The target is the chloroplast ferredoxin-thioredoxin reductase catalytic chain.

Target sequence: MKALQASTSYSFFSKSSSATLQRRTHRPQCVILSKVEPSDKSVEIMRKFSEQYARKSGTYFCVDKGVTSVVIKGLAEHKDSLGAPLCPCRYYDDKAAEATQGFWNCPCVPMRERKECHCMLFLTPENDFAGKDQTIGLDEIREVTANM

Starting antibody Fv, with heavy (HC) and light (LC) chains each numbered sequentially: VH: EVQLQQSGPELVQPGASVKISCKTSGYSSILQTYHWVKQSHGKSLEWIGGIRQLRGLTSYKQSFKDKATLTVDKSSSTAYMELNSLTSEDSAVYYCATGHLAYWGQGTLVTVSA VL: DILLTQSPAILSVSPGERVSFSCRASQSISRDLHWFQQRINGSPRLLIEYASRSLSGIPSRFSGSGSGTDFTLTINSVESEDIADYYCQQSSSQPPTFGSGTKLEIK

A model of the two together, with the target as the first chain:
């Protein structure tokens, strides 16, 4: 989907916040977010899938590999928690139901049909944010997301 | 539930600038994109642009590139749109939205007095 | 820019009637067409995405259909709370654009 490839809103955090210390005005981002690190196995699976699918679909990762890295980790977390790589860039009222239905499981229906990726994970060459790479290393993901 | 709370109405003179805020609560994500939409009185909706919270990546409708500036403050989950050089043509309600336009703020009325 | 033409501008119906809203695109947009409801003094509300996928919480009386250039939103039994303006929006080409809207009135 060309019109919204660069501007579509996305999210990979659940609506709920973690039960840890509540966020206050003098703290960084909300610490009660339920942030679960994905397993190394799932990150590697989604990393390899992303490289393979970028090549298959003729698309490229974002010029900002921070976007690519965060999305791959979000897919991995959903694979761990839901058993399916549900798109991490959307809010869902019922993630389990969406993961079962599959429309938004990566590569989602819009991506398969129209190369429309709301996460900016798979970008057509015409997209202003498309980089030149179809590869991303596991160490690269770890390094780039260490600042996040 | 996701809520987007926008700043209150603005009454301004021609030539001035205004900065509208849009704070997200009940949901927080670094992959969040804020969209901004203009609606003149009794008219349809017009997309202005969007900004992704991660890295501040922006895109604008061409007609708004010199009118609007989008920014985001990750620490407060707040997006901003600044409108410059206001004229009567800029009088409208301005909305922020996220979740692929599924969740909208309440709108901010901007009135540019003639 | 892709032009979306909505017709008619106003629909006036009785409670319980079936009503259909038309949206035509100036070029094929596949299924990248979304429907919004906006009640008086309210914010837009996304009803249907990708031509036919209802959002969570949307009453089952709303349905969407179409692909290519011709799209339809249907309310199979209109209720008084459905009084609103209805907009289609395309996401196939940048920039996203909205139709001019159809106002639904209840007699």
């Amino acid at each position: 989907m060309k019109a919204l490839q660069a501007s579509t809103s996305y999210s990979f955090f659940s609506k709920s916040s973690s039960a840890t210390l509540q966020r206050r005005t003098h703290r960084p981002q909300c610490v009660i977010l339920s942030k679960v690190e994905p397993s190394d196995k799932s990150v590697e699976i989604m990393r390899k899938f992303s490289e393979q699918y970028a090549r298959k679909s003729g698309t490229y990762f974002c010029v900002d590999k921070g976007v690519t890295s965060v999305v791959i980790k979000g897919l991995a977390e959903h694979k761990d928690s839901l058993g399916a790589p549900l798109c991490p860039c959307r809010y869902y009222d019922d993630k389990a139901a969406e993961a079962t239905q599959g429309f938004w499981n990566c590569p989602c229906v819009p991506m398969r049909e129209r190369k429309e990726c709301h996460c900016m994970l798979f970008l057509t060459p015409e997209n202003d944010f498309a980089g030149k790479d179809q590869t991303i290393g596991l160490d690269e993901i770890r390094e780039v997301t260490a600042n996040m | 539930e996701v809520q987007l709370q926008q700043s209150g109405p603005e009454l301004v003179q021609p030539g001035a600038s205004v900065k509208i805020s849009c704070k997200t609560s009940g949901y927080s994500s670094i992959l969040q994109t804020y969209h901004w939409v203009k609606q003149s009185h009794g008219k349809s909706l017009e997309w202005i642009g969007g900004i992704r919270q991660l890295r501040g990546l922006t895109s604008y409708k061409q007609s708004f590139k010199d009118k609007a500036t989008l920014t985001v403050d990750k620490s407060s989950s707040t997006a901003y749109m600044e409108l410059n050089s206001l004229t009567s043509e800029d009088s409208a309600v301005y909305y922020c939205a996220t979740g692929h336009l599924a969740y909208w703020g309440q709108g901010t009325l901007v009135t540019v007095s003639a | 820019d892709i032009l979306l033409t909505q017709s008619p501008a106003i629909l006036s119906v009785s409670p319980g009637e079936r009503v259909s809203f038309s949206c035509r695109a100036s070029q094929s947009i596949s299924r990248d067409l979304h429907w919004f409801q906006q009640r008086i003094n309210g914010s837009p509300r996304l009803l249907i995405e990708y031509a036919s996928r209802s959002l969570s919480g949307i009453p089952s009386r709303f349905s969407g259909s179409g692909s290519g250039t011709d799209f339809t939103l249907t309310i199979n039994s209109v209720e008084s709370e459905d009084i609103a303006d209805y907009y289609c929006q395309q996401s196939s080409s940048q920039p996203p654009t909205f139709g001019s809207g159809t106002k639904l009135e209840i007699k």

The structures and outcomes described here are model predictions, and none has been tested experimentally.

## HC L57Y

Should the HC L57Y mutant be considered a downgrade from the starting design, our first template?

Prediction: No, essentially a lateral move. In CDR-H2, HC Leu57 rests against target Met120 and Phe129. With tyrosine, the antibody docks differently, keeping Phe129 but trading Met120 for packing and a hydrogen bond with target Asp64. The exchange appears to even out, and the template keeps leucine.

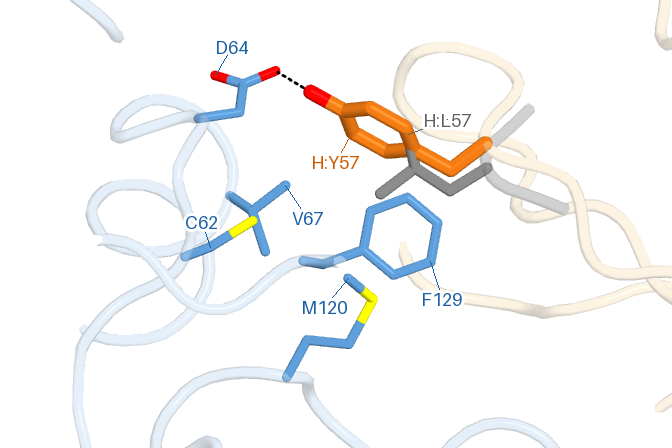
HC L57Y, with the old side chain in gray, the new one in orange, and target residues including Asp64, Met120 and Phe129 in blue. Each close-up shows one of several predicted models, with close polar atoms joined by dashes; some don't hold up in repeat predictions, and the text doesn't count them.

## HC L54R

Is HC L54R predicted to improve on the template?

Prediction: No, it is a large step backward. HC Leu54, also in CDR-H2, lies on a hydrophobic patch formed by target Val67, Val70 and Met148. The mutant cannot be placed reliably on the target, so its contacts are unknown, but burying a charge against that patch is probably costly.

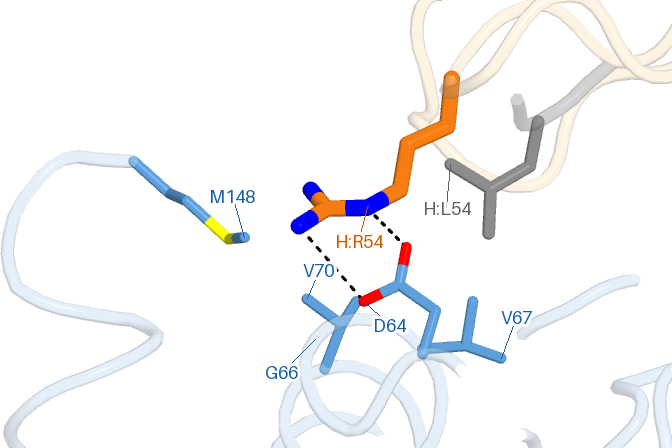
HC L54R beside target Val67, Val70 and Met148.

## LC Y50L

Is modelled binding better after LC Y50L, or not?

Prediction: It is far worse. LC Tyr50 in CDR-L2 nestles against target Phe103, Trp104 and Pro110 while hydrogen bonding to Glu116 and His118. No dependable docking emerges for the mutant. Leucine is hydrophobic but has neither the ring nor the hydroxyl, which may explain the loss.

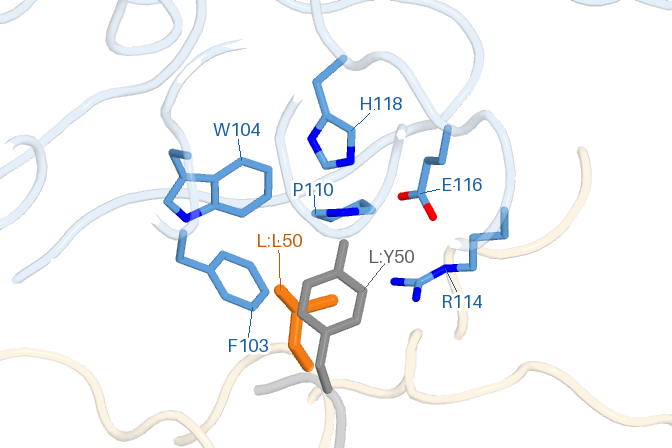
LC Y50L with target Phe103, Trp104, Pro110, Glu116 and His118.

## HC S28N

Is the HC S28N mutant expected to keep, gain or lose binding?

Prediction: Likely to keep it. HC Ser28 in CDR-H1 only grazes target Gln29, and asparagine finds no lasting partner. The antibody shifts and HC His100 loses touch with target Tyr10, apparently at little cost. The mutation is not carried forward.

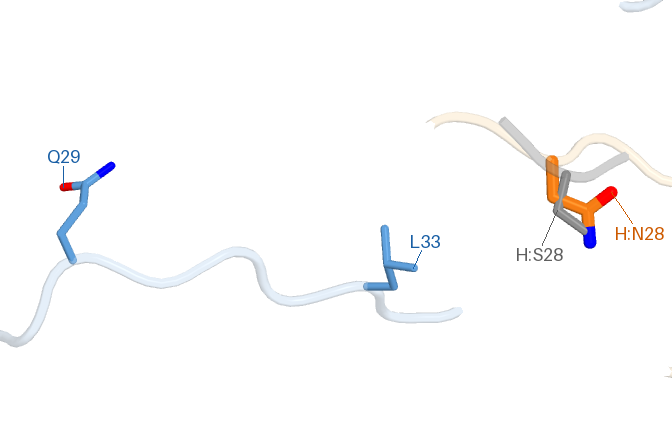
HC S28N near target Gln29 and Leu33.

## HC S29F

Is computed affinity lower or higher after HC S29F?

Prediction: Lower. HC Ser29 in CDR-H1 sits against target Phe13. In the shifted complex, phenylalanine gives up that contact and merely brushes target Ser9, Tyr10, Ser11, Arg90 and Tyr91. The bulky ring seems to find no pocket to settle into, so serine stays.

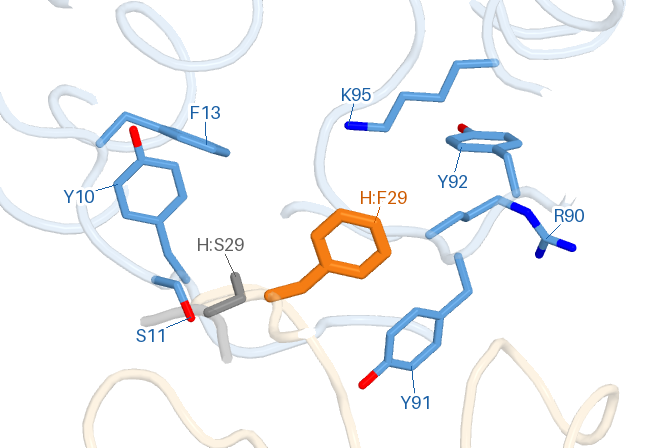
HC S29F among target Tyr10, Ser11, Phe13, Arg90 and Tyr91.

## LC Y50I

Should we expect tighter or looser binding after LC Y50I?

Prediction: Much looser. As with leucine, the model gives no trustworthy arrangement of the complex. Isoleucine cannot reproduce the tyrosine's hydrogen bonds to target Glu116 and His118, and its branched shape is probably a poor substitute for a flat ring beside Phe103 and Trp104.

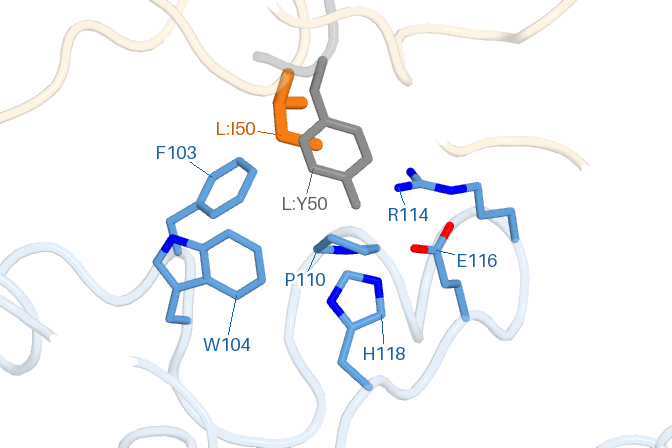
LC Y50I with target Phe103, Trp104, Glu116 and His118.

## HC T33R

Should the HC T33R mutant count as a downgrade from the template?

Prediction: No, an upgrade. HC Thr33 in CDR-H1 has no consistent contact with the target, and arginine only just reaches target His118. The antibody adopts a different binding orientation, which may matter, but so light a touch does not explain the gain. HC T33R joins the template.

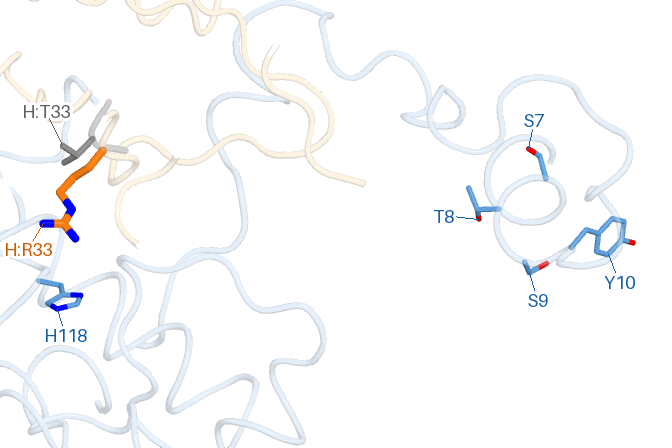
HC T33R with target Ser7, Thr8, Ser9, Tyr10 and His118.

## HC H100F

Is HC H100F predicted to be an improvement on this template?

Prediction: No, roughly equal. HC His100 in CDR-H3 now leans on target Arg90, whereas phenylalanine, after a shift in docking, leans on target His118. One ring contact seems about as useful as the other, and histidine is retained.

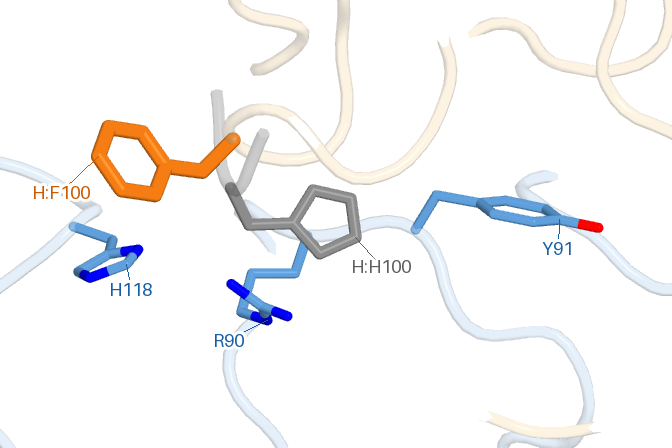
HC H100F near target Arg90, Tyr91 and His118.

## LC Y50G

Does LC Y50G make predicted binding better, or not?

Prediction: No, it makes it far worse. Glycine removes the side chain that touches target Phe103, Trp104 and Pro110 and bonds to Glu116 and His118, and the antibody's placement becomes uncertain. Together with leucine and isoleucine, this suggests that neither aliphatic bulk nor extra room can replace what tyrosine supplies.

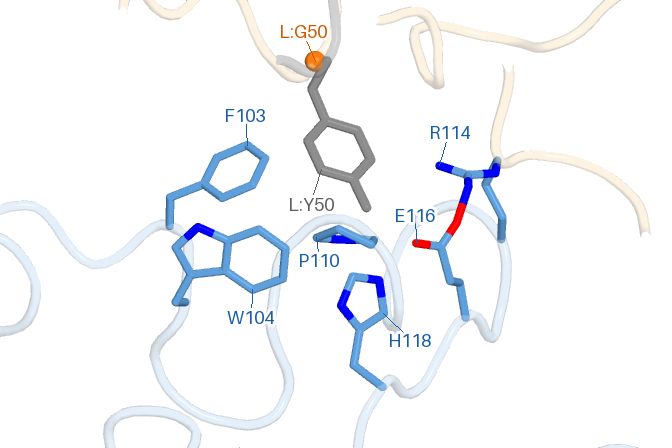
LC Y50G overlaid on the template's docked position, with target Phe103, Trp104, Pro110, Glu116 and His118.

## LC P95K

Would the LC P95K mutant be expected to keep, gain or lose binding?

Prediction: Likely to gain it. Neither proline nor lysine at this CDR-L3 position stays in contact with the target, so the effect is probably indirect, perhaps through a less constrained loop. As the complex adjusts, LC Ser30 gains a hydrogen bond to target Glu113 and packs against Arg114, while HC Leu57 leaves target Met120. LC P95K is carried forward alongside HC T33R.

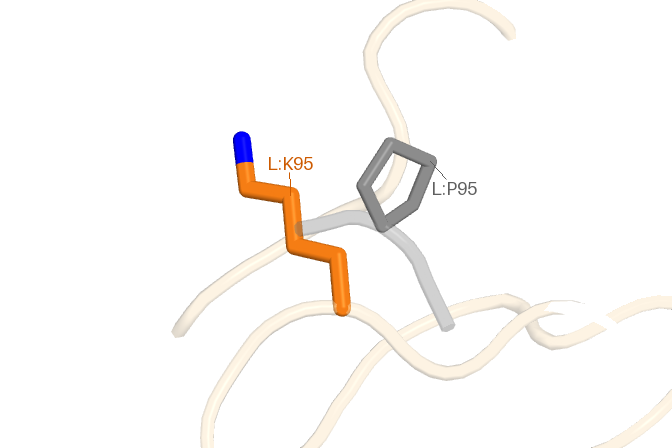
LC P95K, with the previous binder overlaid on the new docked position and no target residue near enough to draw.

## LC D32S

Is modelled affinity lower or higher after LC D32S?

Prediction: Higher. LC Asp32 in CDR-L1 forms a salt bridge with target Arg114, but also sits near the negatively charged Glu116. Serine gives up the salt bridge, stays against Arg114 and hydrogen bonds to Glu116. Turning a repulsion into a hydrogen bond plausibly outweighs the lost charge pair.

The surroundings move too. LC Ser30 loses its Glu113 bond and Arg114 packing, while LC Ile29 and the backbone of LC Ser91 engage target Arg114, and HC His100 reaches target Trp104. LC D32S enters the template.

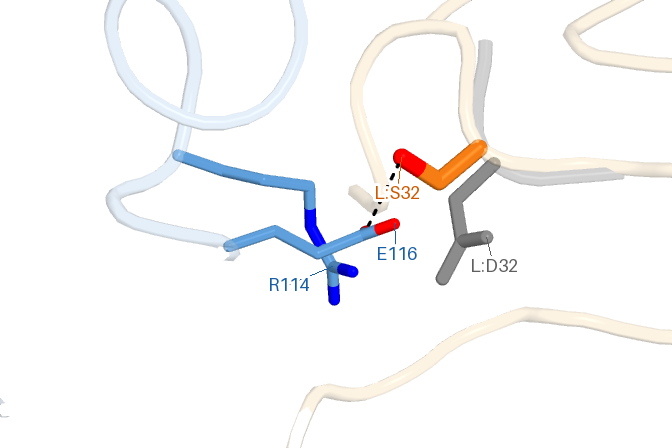
LC D32S beside target Arg114 and Glu116.

## HC L57G

Is predicted binding tighter or looser after HC L57G?

Prediction: Much looser. HC Leu57 presses against target Phe129, which glycine scarcely reaches. The antibody shifts, losing the hydrogen bonds from HC Arg52 to the target's His118 backbone and from the LC Ser91 backbone to target Arg114. New contacts, LC Ser92 with target Arg114 and LC Tyr50 packing with target Glu116, apparently do not compensate. Since tyrosine is tolerated in the starting design, the position seems to need enough bulk to meet Phe129.

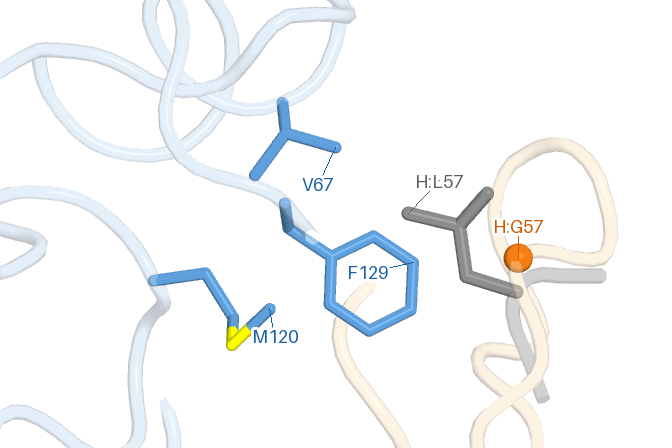
HC L57G with target Val67, Met120 and Phe129.

## LC I29L

Is the LC I29L mutant a downgrade from the template?

Prediction: No, essentially a sideways move. LC Ile29 in CDR-L1 lies against target Arg114, while leucine hydrogen bonds to that residue through its backbone. These side chains are alike in size and hydrophobicity, which may be why so little changes. The template keeps isoleucine.

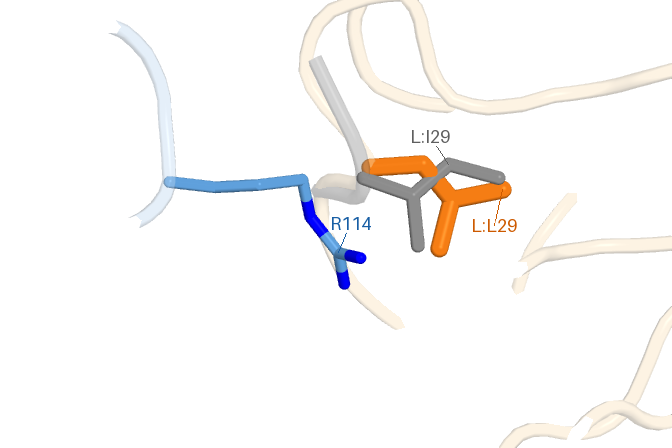
LC I29L next to target Arg114.

## HC R55Q

Is HC R55Q expected to improve on the template?

Prediction: No, it is a big step backward. HC Arg55 in CDR-H2 lies alongside target Asp64 and forms a salt bridge with it. Neutral glutamine preserves the contact but loses the bridge, and the shifted complex adds packing between LC Tyr50 and target Glu116. The positive charge appears to be what counts here, so arginine stays.

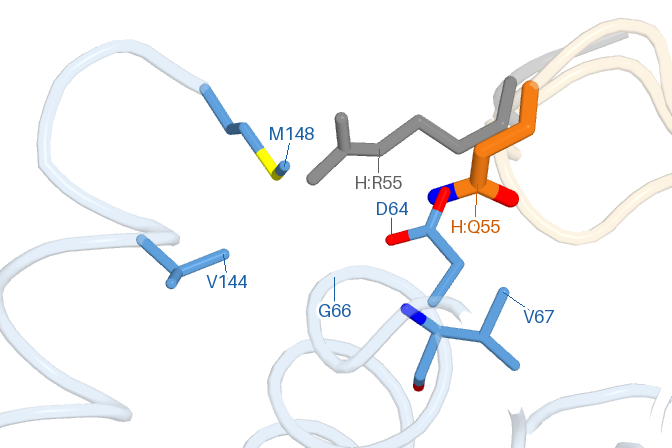
HC R55Q with target Asp64, Val67, Val144 and Met148.

## HC H100F in a different background

With LC P95K and LC D32S now in the template, is computed binding better after HC H100F, or not?

Prediction: Not better; about unchanged. Here HC His100 hydrogen bonds to target Arg90 and fits against Arg90, Trp104 and His118. With some repositioning, phenylalanine keeps that packing and adds target Cys89, but forfeits the hydrogen bond. The effects may cancel, and histidine remains.

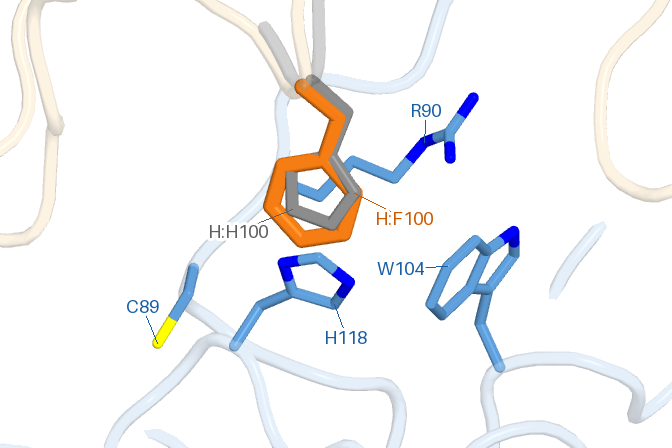
HC H100F among target Cys89, Arg90, Trp104 and His118.

## What this target wants

The best design combines HC T33R, LC P95K and LC D32S. It is predicted to be far better than the starting antibody, with a confidently modelled interface.

Final sequence: VH: EVQLQQSGPELVQPGASVKISCKTSGYSSILQRYHWVKQSHGKSLEWIGGIRQLRGLTSYKQSFKDKATLTVDKSSSTAYMELNSLTSEDSAVYYCATGHLAYWGQGTLVTVSA VL: DILLTQSPAILSVSPGERVSFSCRASQSISRSLHWFQQRINGSPRLLIEYASRSLSGIPSRFSGSGSGTDFTLTINSVESEDIADYYCQQSSSQKPTFGSGTKLEIK

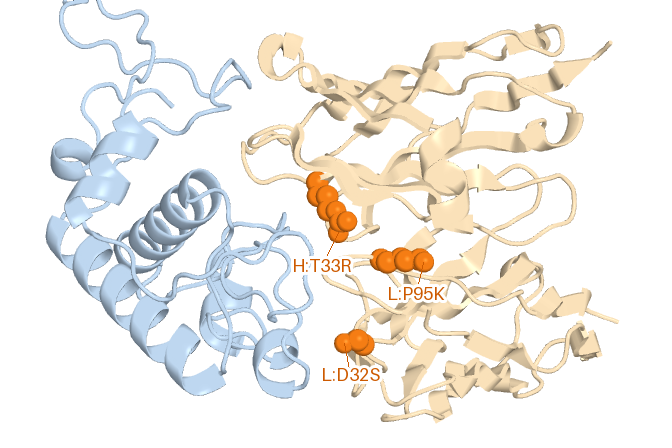
The final complex, with the target in pale blue, the binder in pale orange and the mutated side chains as orange spheres.

On the light chain, the predictions strongly favor Tyr50, whose ring and hydroxyl suit the target's mixed surface of Phe103, Trp104, Pro110, Glu116 and His118. At LC position 32, they prefer a small, neutral hydrogen bonder to an acid, probably because target Glu116 lies beside Arg114. Nearby, LC Arg31, Glu49 and Arg53 pair with target Glu113, Arg90 and Glu98 respectively, although no mutant tests their importance.

On the heavy chain, the predictions favor hydrophobic Leu54 against target Val67, Val70 and Met148, positive Arg55 opposite target Asp64, and a sizeable side chain, leucine or tyrosine, at position 57 against target Phe129. HC position 100 accepts either histidine or phenylalanine. HC Arg33 and LC Lys95 are also preferred, though their direct contacts do not show why.

The changes to avoid, by these predictions, are an aliphatic residue or glycine at LC 50, arginine at HC 54, loss of charge at HC 55, glycine at HC 57 and a bulky phenylalanine at HC 29.